The target is an RrF2 family transcriptional regulator from Alphaproteobacteria. The site is mostly helical, with some loop residues alongside, and the binder is a 113-residue nanobody.

Target sequence: MSVDQSLGVAANALCVIAYCAPKPVSATFIAEQISLNPVVVRRTLAKLVTANLVKSTQGAHGGYVLARSATEISLQDVFSALSEKGIFARGNSVPKATCGDGEKISAIIADEFQKADAAFAASLEGILLADILKRAESH

Starting nanobody: DVQLVESGGGLVQPGGSLRLSCAASESIIRKNYMAWYRQGPGEQRELVAVIIPTGYAAYADSVKGRFTISRDNAKNMVYLLMSNLRPEDTAVYYCNRMRRDPWGQGTQVTVSS

The two are predicted to dock like this:
Amino acid sequence: MSVDQSLGVAANALCVIAYCAPKPVSATFIAEQISLNPVVVRRTLAKLVTANLVKSTQGAHGGYVLARSATEISLQDVFSALSEKGIFARGNSVPKATCGDGEKISAIIADEFQKADAAFAASLEGILLADILKRAESH
Amino acid sequence: DVQLVESGGGLVQPGGSLRLSCAASESIIRKNYMAWYRQGPGEQRELVAVIIPTGYAAYADSVKGRFTISRDNAKNMVYLLMSNLRPEDTAVYYCNRMRRDPWGQGTQVTVSS
């Protein structure tokens, strides 16, 4: 599953958890709500636990709860939990060109990737879990 | 422990300029995405600007063309140059490693006619 598909799964799972807060919810319940295979959901939840965005609780009434307030969880936090680096990491490995102005072209391409990386980070950081839930409630 | 100290805020008239500074207690700015946020009374902290380790930046729509985020790795500093200030820019301004604890105390910017 690509990073952008994983981001959608993770964001939707977090929204289900946040909507039900403070009541813990199971991976099976989350999978039913977002119409996905529970195995996929559990794999995604494991990454979110490792990133300290959710906590698991044990026992018959256990499940998942947010580890941080929905007002302090951004989509950038979710992306970072799924990927160690932003898209900028690809810009650091620009291939050497074999044509005349290839080094200039490679530098220009790397610059554009860095601009895109900054814009990507800013866009996702501006989208809070709490805002998503609030917008959904007004419709 | 990382400590972040914001400074440079103050009272300024509309159209004025201020330069905010963010000092880190450790050499963390060079390798991190850094951001400025602002928080008005009764509001959530909103993103103002992001700067990636190589120096490229992105801005919230409300401040594009008026604010510039920059970094000085030798001094372990991040800056926010604010120009053409408006009353709606009034807020406490914070710098941070993309919403990671701990936060600094922030610096108050007041734009008043």

Every structure here, and every gain or loss in binding, is computed rather than measured. Numbering is sequential along each chain, with no antibody scheme applied.

At the start, the binder's Y33 in CDR1 and V50, I52, T54, Y56 and A58 in CDR2 lie along the target's helical stretch from D111 to A122. Framework Y37 and L47 meet the target's E125, as do M98 and R99 in CDR3. Each mutant is made from the best nanobody so far, which I call the parent, and is compared with it.

The first mutant combines I52T and A58S. In the parent, I52 rests against the target's Q114 and A118, and A58 also touches A118. Think of this pair as a predicted downgrade to binding. The mutant has no reliable pose, so its contacts can't be read. Both substitutions bring a hydroxyl toward a nonpolar alanine, which may be costly, but neither can be blamed individually. The starting design stays the parent.

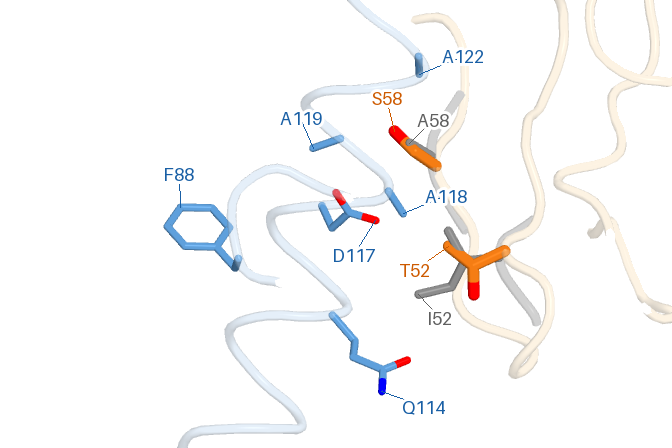
I52T and A58S near target Q114, A118 and A122, with old side chains in gray, new ones in orange and target residues in blue. Each close-up shows one of several predicted models, with close polar atoms joined by dashes; the discussion ignores those that don't recur across predictions.

Next is A58V, which enlarges the side chain facing the target's A118. Swap in valine and the nanobody ends up a stronger binder in the prediction. V58 still sits on A118, probably covering more of it, and the pose shifts. The binder's T54 gains a hydrogen bond to target D111, and its M98 backbone gains one to target S80. Binder Y33 trades target A121 for Q114, while binder V50 and I52 leave target A122 and A118, respectively. The benefit may come partly from this resettling. A58V is carried forward.

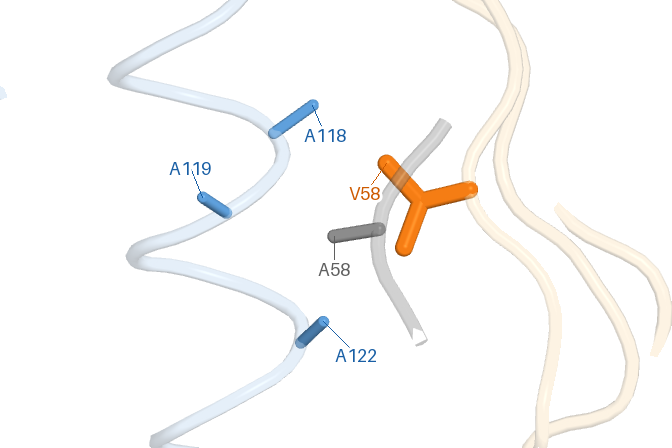
A58V beside target A118, A119 and A122.

Now take T54S with R97Y. T54 hydrogen-bonds to the target's D111, and R97 in CDR3 forms a salt bridge with the target's E84. Carrying both, the nanobody is predicted to bind worse than the parent, so neither is kept. No dependable pose emerges. Tyrosine cannot replace the charge pairing, and serine keeps threonine's hydroxyl but loses its methyl, so either could contribute.

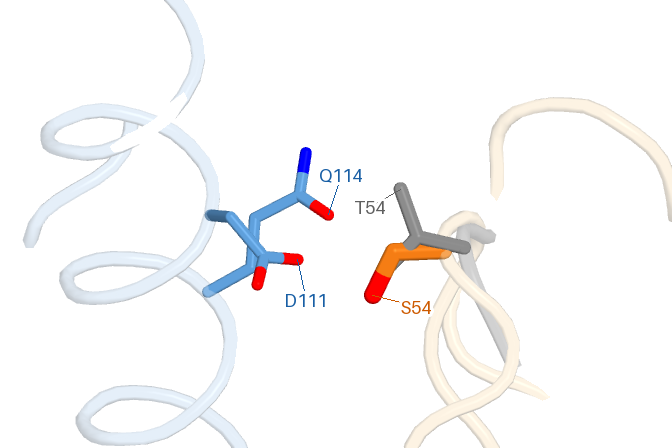
T54S laid onto the parent's pose, with target D111 and Q114.

Y33N changes a CDR1 tyrosine that lies against the target's Q114 and D117 and hydrogen-bonds to the latter. Think of it as a large downgrade to computed binding. The mutant can't be placed with confidence, but asparagine is plausibly too small and polar to cover the surface the ring did. The parent is unchanged.

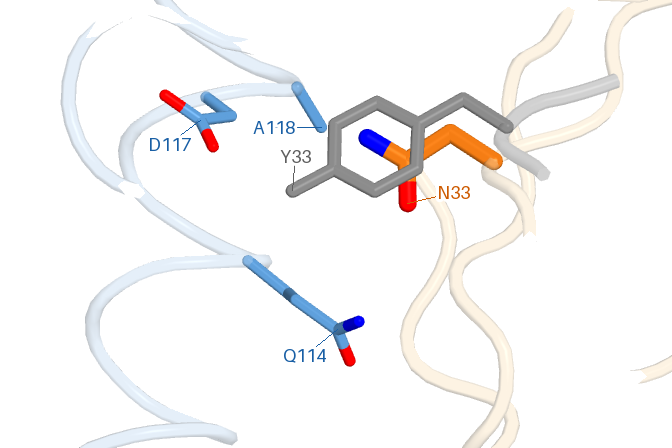
Y33N with target Q114, D117 and A118.

I52L and T54F come together in CDR2. I52 touches the target's Q114 and K115, and T54 donates its hydrogen bond to target D111. Swap these in and the expected result is a far weaker binder with no settled pose, so both are dropped. Phenylalanine likely puts bulk next to a carboxylate while offering it no hydrogen bond, though leucine's different branching could also matter.

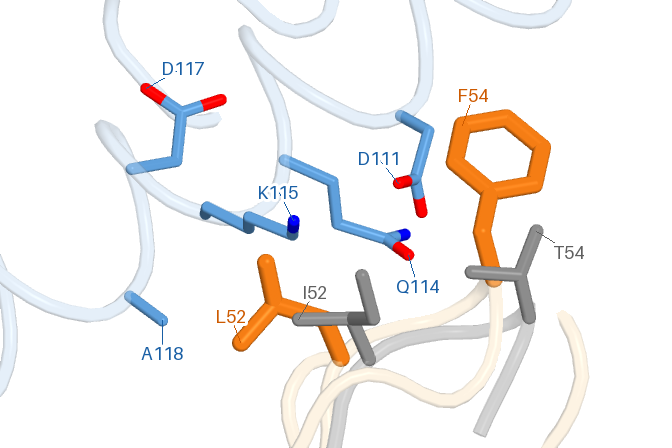
I52L and T54F near target D111, Q114 and K115.

Over in CDR3, R100Q replaces an arginine that leans on the target's S80 and E84 and hydrogen-bonds to the backbone of target S83. With glutamine there, the nanobody is modelled to bind far worse than the parent. Its new contacts are uncertain. Glutamine can donate hydrogen bonds too, so the missing ingredient may be arginine's reach or its positive charge near E84. R100 stays.

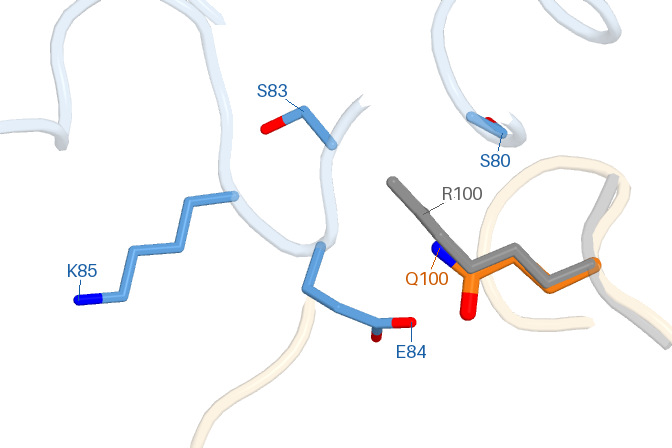
R100Q laid onto the parent's pose, with target S80, S83, E84 and K85.

T54Y exchanges the threonine bonded to the target's D111 for an aromatic residue that also has a hydroxyl. Count this as a large predicted downgrade, which leaves the parent as it is. There is no trustworthy pose to inspect. My inference is that a hydroxyl on the far end of a ring overshoots D111, and that the ring may not fit.

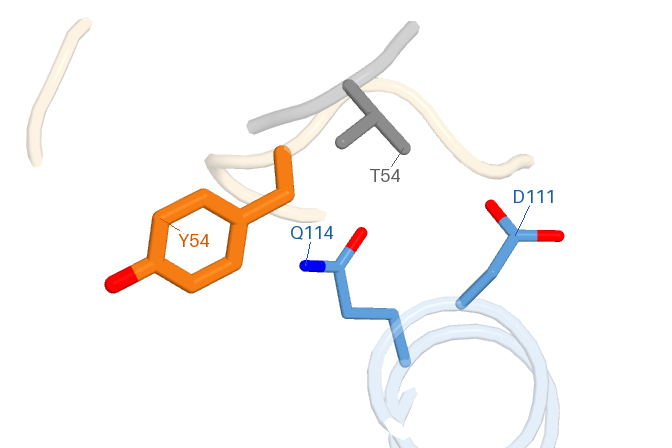
T54Y beside target D111 and Q114.

Next comes I52T alone, where isoleucine contacts the target's Q114 and K115. Swap in threonine and you get a stronger predicted binder, which becomes the parent. T52 keeps the Q114 contact, and the binder's T54 gains hydrogen bonds to Q114 through both backbone and side chain. A smaller, more polar residue may let the loop settle closer to that glutamine. This casts suspicion on A58S in the first mutant, although the parent has changed since then.

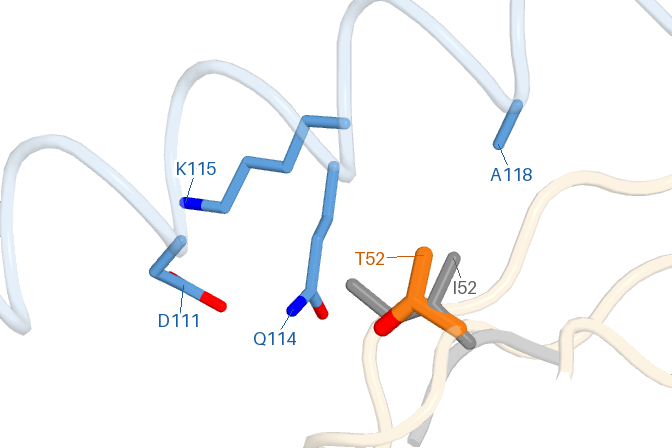
I52T with target D111, Q114, K115 and A118.

R100Y puts a ring in place of the arginine, which in this parent touches the target's S80 and hydrogen-bonds to the backbones of S80 and S83. Carrying it, the nanobody is expected to bind far worse, and the substitution is discarded. The pose is unresolved, but a rigid, neutral tyrosine probably cannot reach both backbone sites as a flexible arginine does.

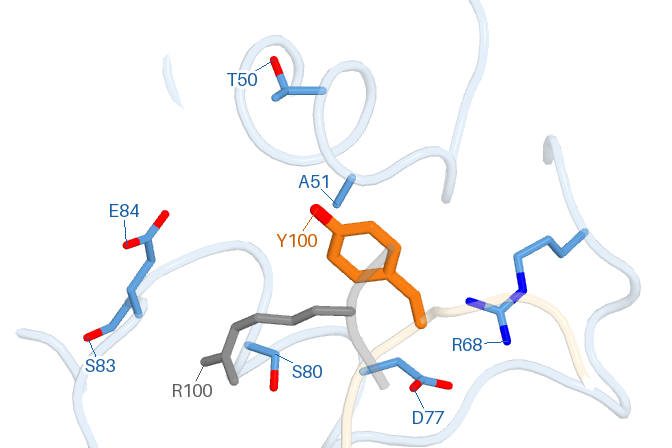
R100Y near target D77, S80, S83 and E84.

M98Y and R100L are tried as a pair. M98 touches the target's Q76 and uses its backbone to bond to target S80, while R100 holds the target backbone at S80 and S83. Think of the pair as a major downgrade in the prediction, with no reliable pose and no change of parent. Leucine's side chain cannot make arginine's hydrogen bonds, which could be explanation enough, so this says little about tyrosine at 98.

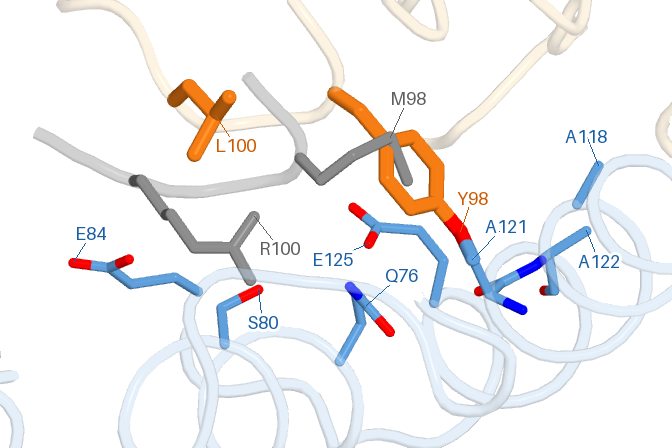
M98Y and R100L with target Q76, S80, E84 and A121.

R100T offers the same target residues, S80 and S83, a short hydroxyl-bearing side chain in place of arginine. Swap it in and computed binding ends up far weaker, so the parent stands. Again the placement is uncertain. Since amide, aromatic and small polar replacements all fall short on their own, this position seems to need arginine's combination of length, charge and hydrogen-bond donors.

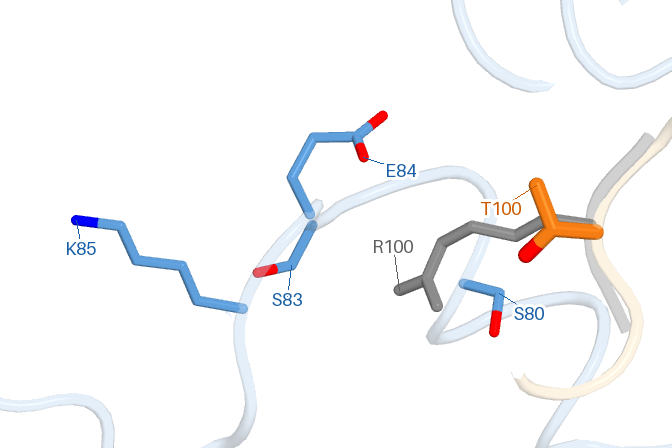
R100T laid onto the parent's pose, with target S80, S83, E84 and K85.

Back in CDR1, R30S is paired with Y33L. R30 has no consistent contact with the target, whereas Y33 lies on the target's Q114 and D117 and hydrogen-bonds to D117. Carrying both, the nanobody is predicted to bind better than the parent, and both are kept.

S30 likewise has no lasting contact, and L33 sits against target D117 and A118. The binder's T54 now presses on target D111 but loses its hydrogen bonds to Q114. Set beside Y33N, this suggests that nonpolar bulk matters more at 33 than the tyrosine's hydrogen bond. Y33L is the likelier contributor, but no mutant separates it from R30S.

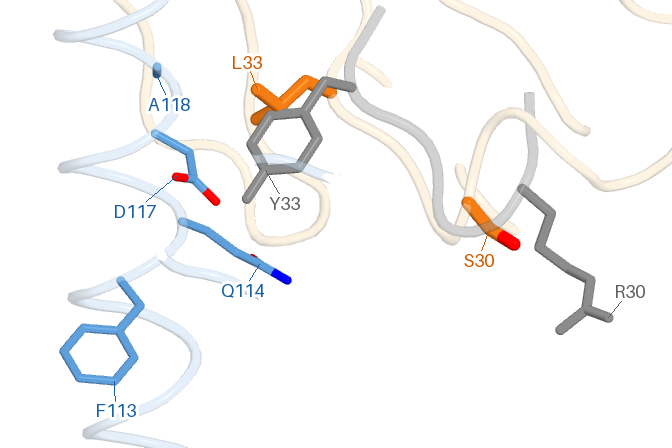
Y33L and R30S, shown with target F113, Q114, D117 and A118.

V58L and M98L change CDR2 and CDR3 at once. In the current parent V58 only grazes the target's A118 and A122, and M98 contributes its backbone hydrogen bond to target S80. Think of the two leucines as an upgrade to modelled binding. L58 lies against target A118 and A119, while L98 keeps the backbone bond and adds contact with target A121. Alanines leave a low, nonpolar patch on a helix, which leucines seem well shaped to cover. Both join the parent, though their shares of the gain are unknown.

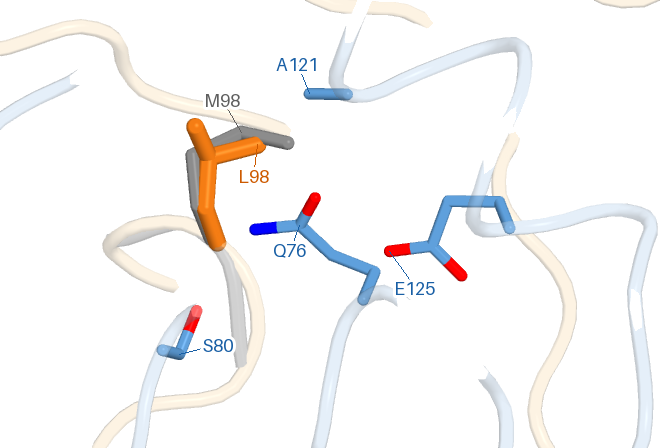
M98L with target Q76, S80, A121 and E125.

L58S puts a small polar residue where leucine meets the target's A118 and A119. Swap in serine and the nanobody comes out a far weaker binder by prediction. S58 makes no steady contact, and there are losses elsewhere: binder T54 no longer packs against target D111, and binder R97 loses a hydrogen bond to the backbone of target E84. The leucine apparently helps seat the wider interface, and it is retained.

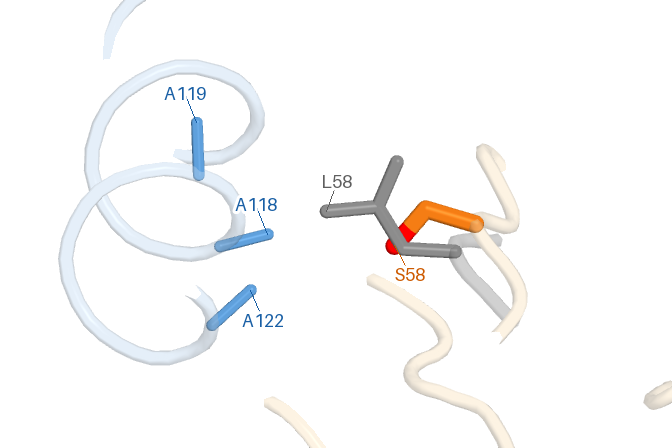
L58S beside target A118, A119 and A122.

L58P replaces that same leucine, on the target's A118 and A119, with proline. Carrying it, the nanobody is computed to bind worse than the parent, so it is not adopted. P58 only brushes A118, and the bond from binder R97 to the target's E84 backbone is lost again. Proline is nonpolar but probably lacks the reach, and it may also strain the local backbone.

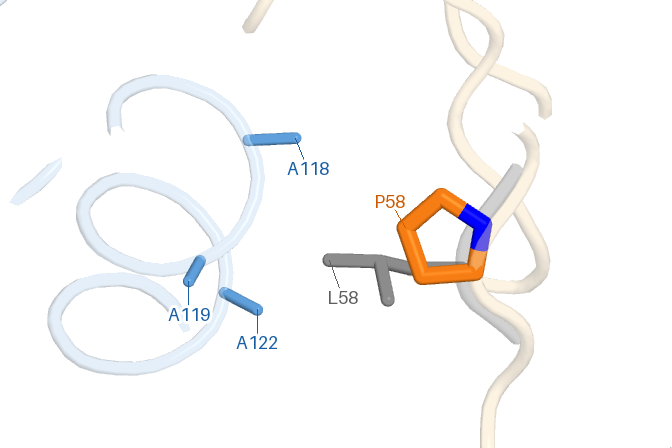
L58P beside target A118, A119 and A122.

The best design overall is therefore the one that gained V58L and M98L. Relative to the start it carries R30S, Y33L, I52T, A58L and M98L. It is predicted to bind far better than the starting nanobody, with a confidently modelled interface.

Final nanobody: DVQLVESGGGLVQPGGSLRLSCAASESIISKNLMAWYRQGPGEQRELVAVITPTGYALYADSVKGRFTISRDNAKNMVYLLMSNLRPEDTAVYYCNRLRRDPWGQGTQVTVSS

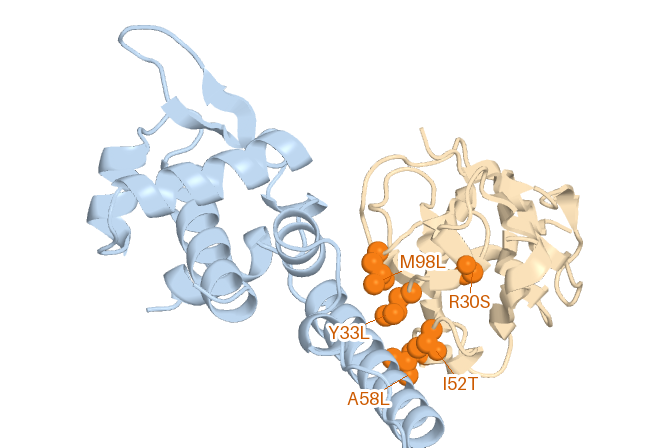
The whole final complex, with the target in pale blue, the binder in pale orange and the side chains that differ from the start as orange spheres.

Against this target, the predictions favor nonpolar side chains over its alanine patch (A118, A119, A121 and A122), supplied here by the binder's L33, L47, V50, L58 and L98. The evidence is clearest at 58, where valine beats alanine and leucine beats serine and proline. Toward the target's D111 and Q114, they favor compact threonines at binder positions 52 and 54.

The acidic residues and loop backbone are met by CDR3 arginines: R97 pairs with target E84, R99 pairs with target D77 and E125, and R100 bonds to the backbone of target S83. Framework Y37 also hydrogen-bonds to E125. R100 has the strongest support, since R97 changes only in a pair, and Y37 and R99 are never varied. R99 also sits close to the like charge of target R68.

The predictions argue against small polar residues at binder positions 33 and 58, proline at 58, aromatic rings at 54, and giving up the arginine at 100.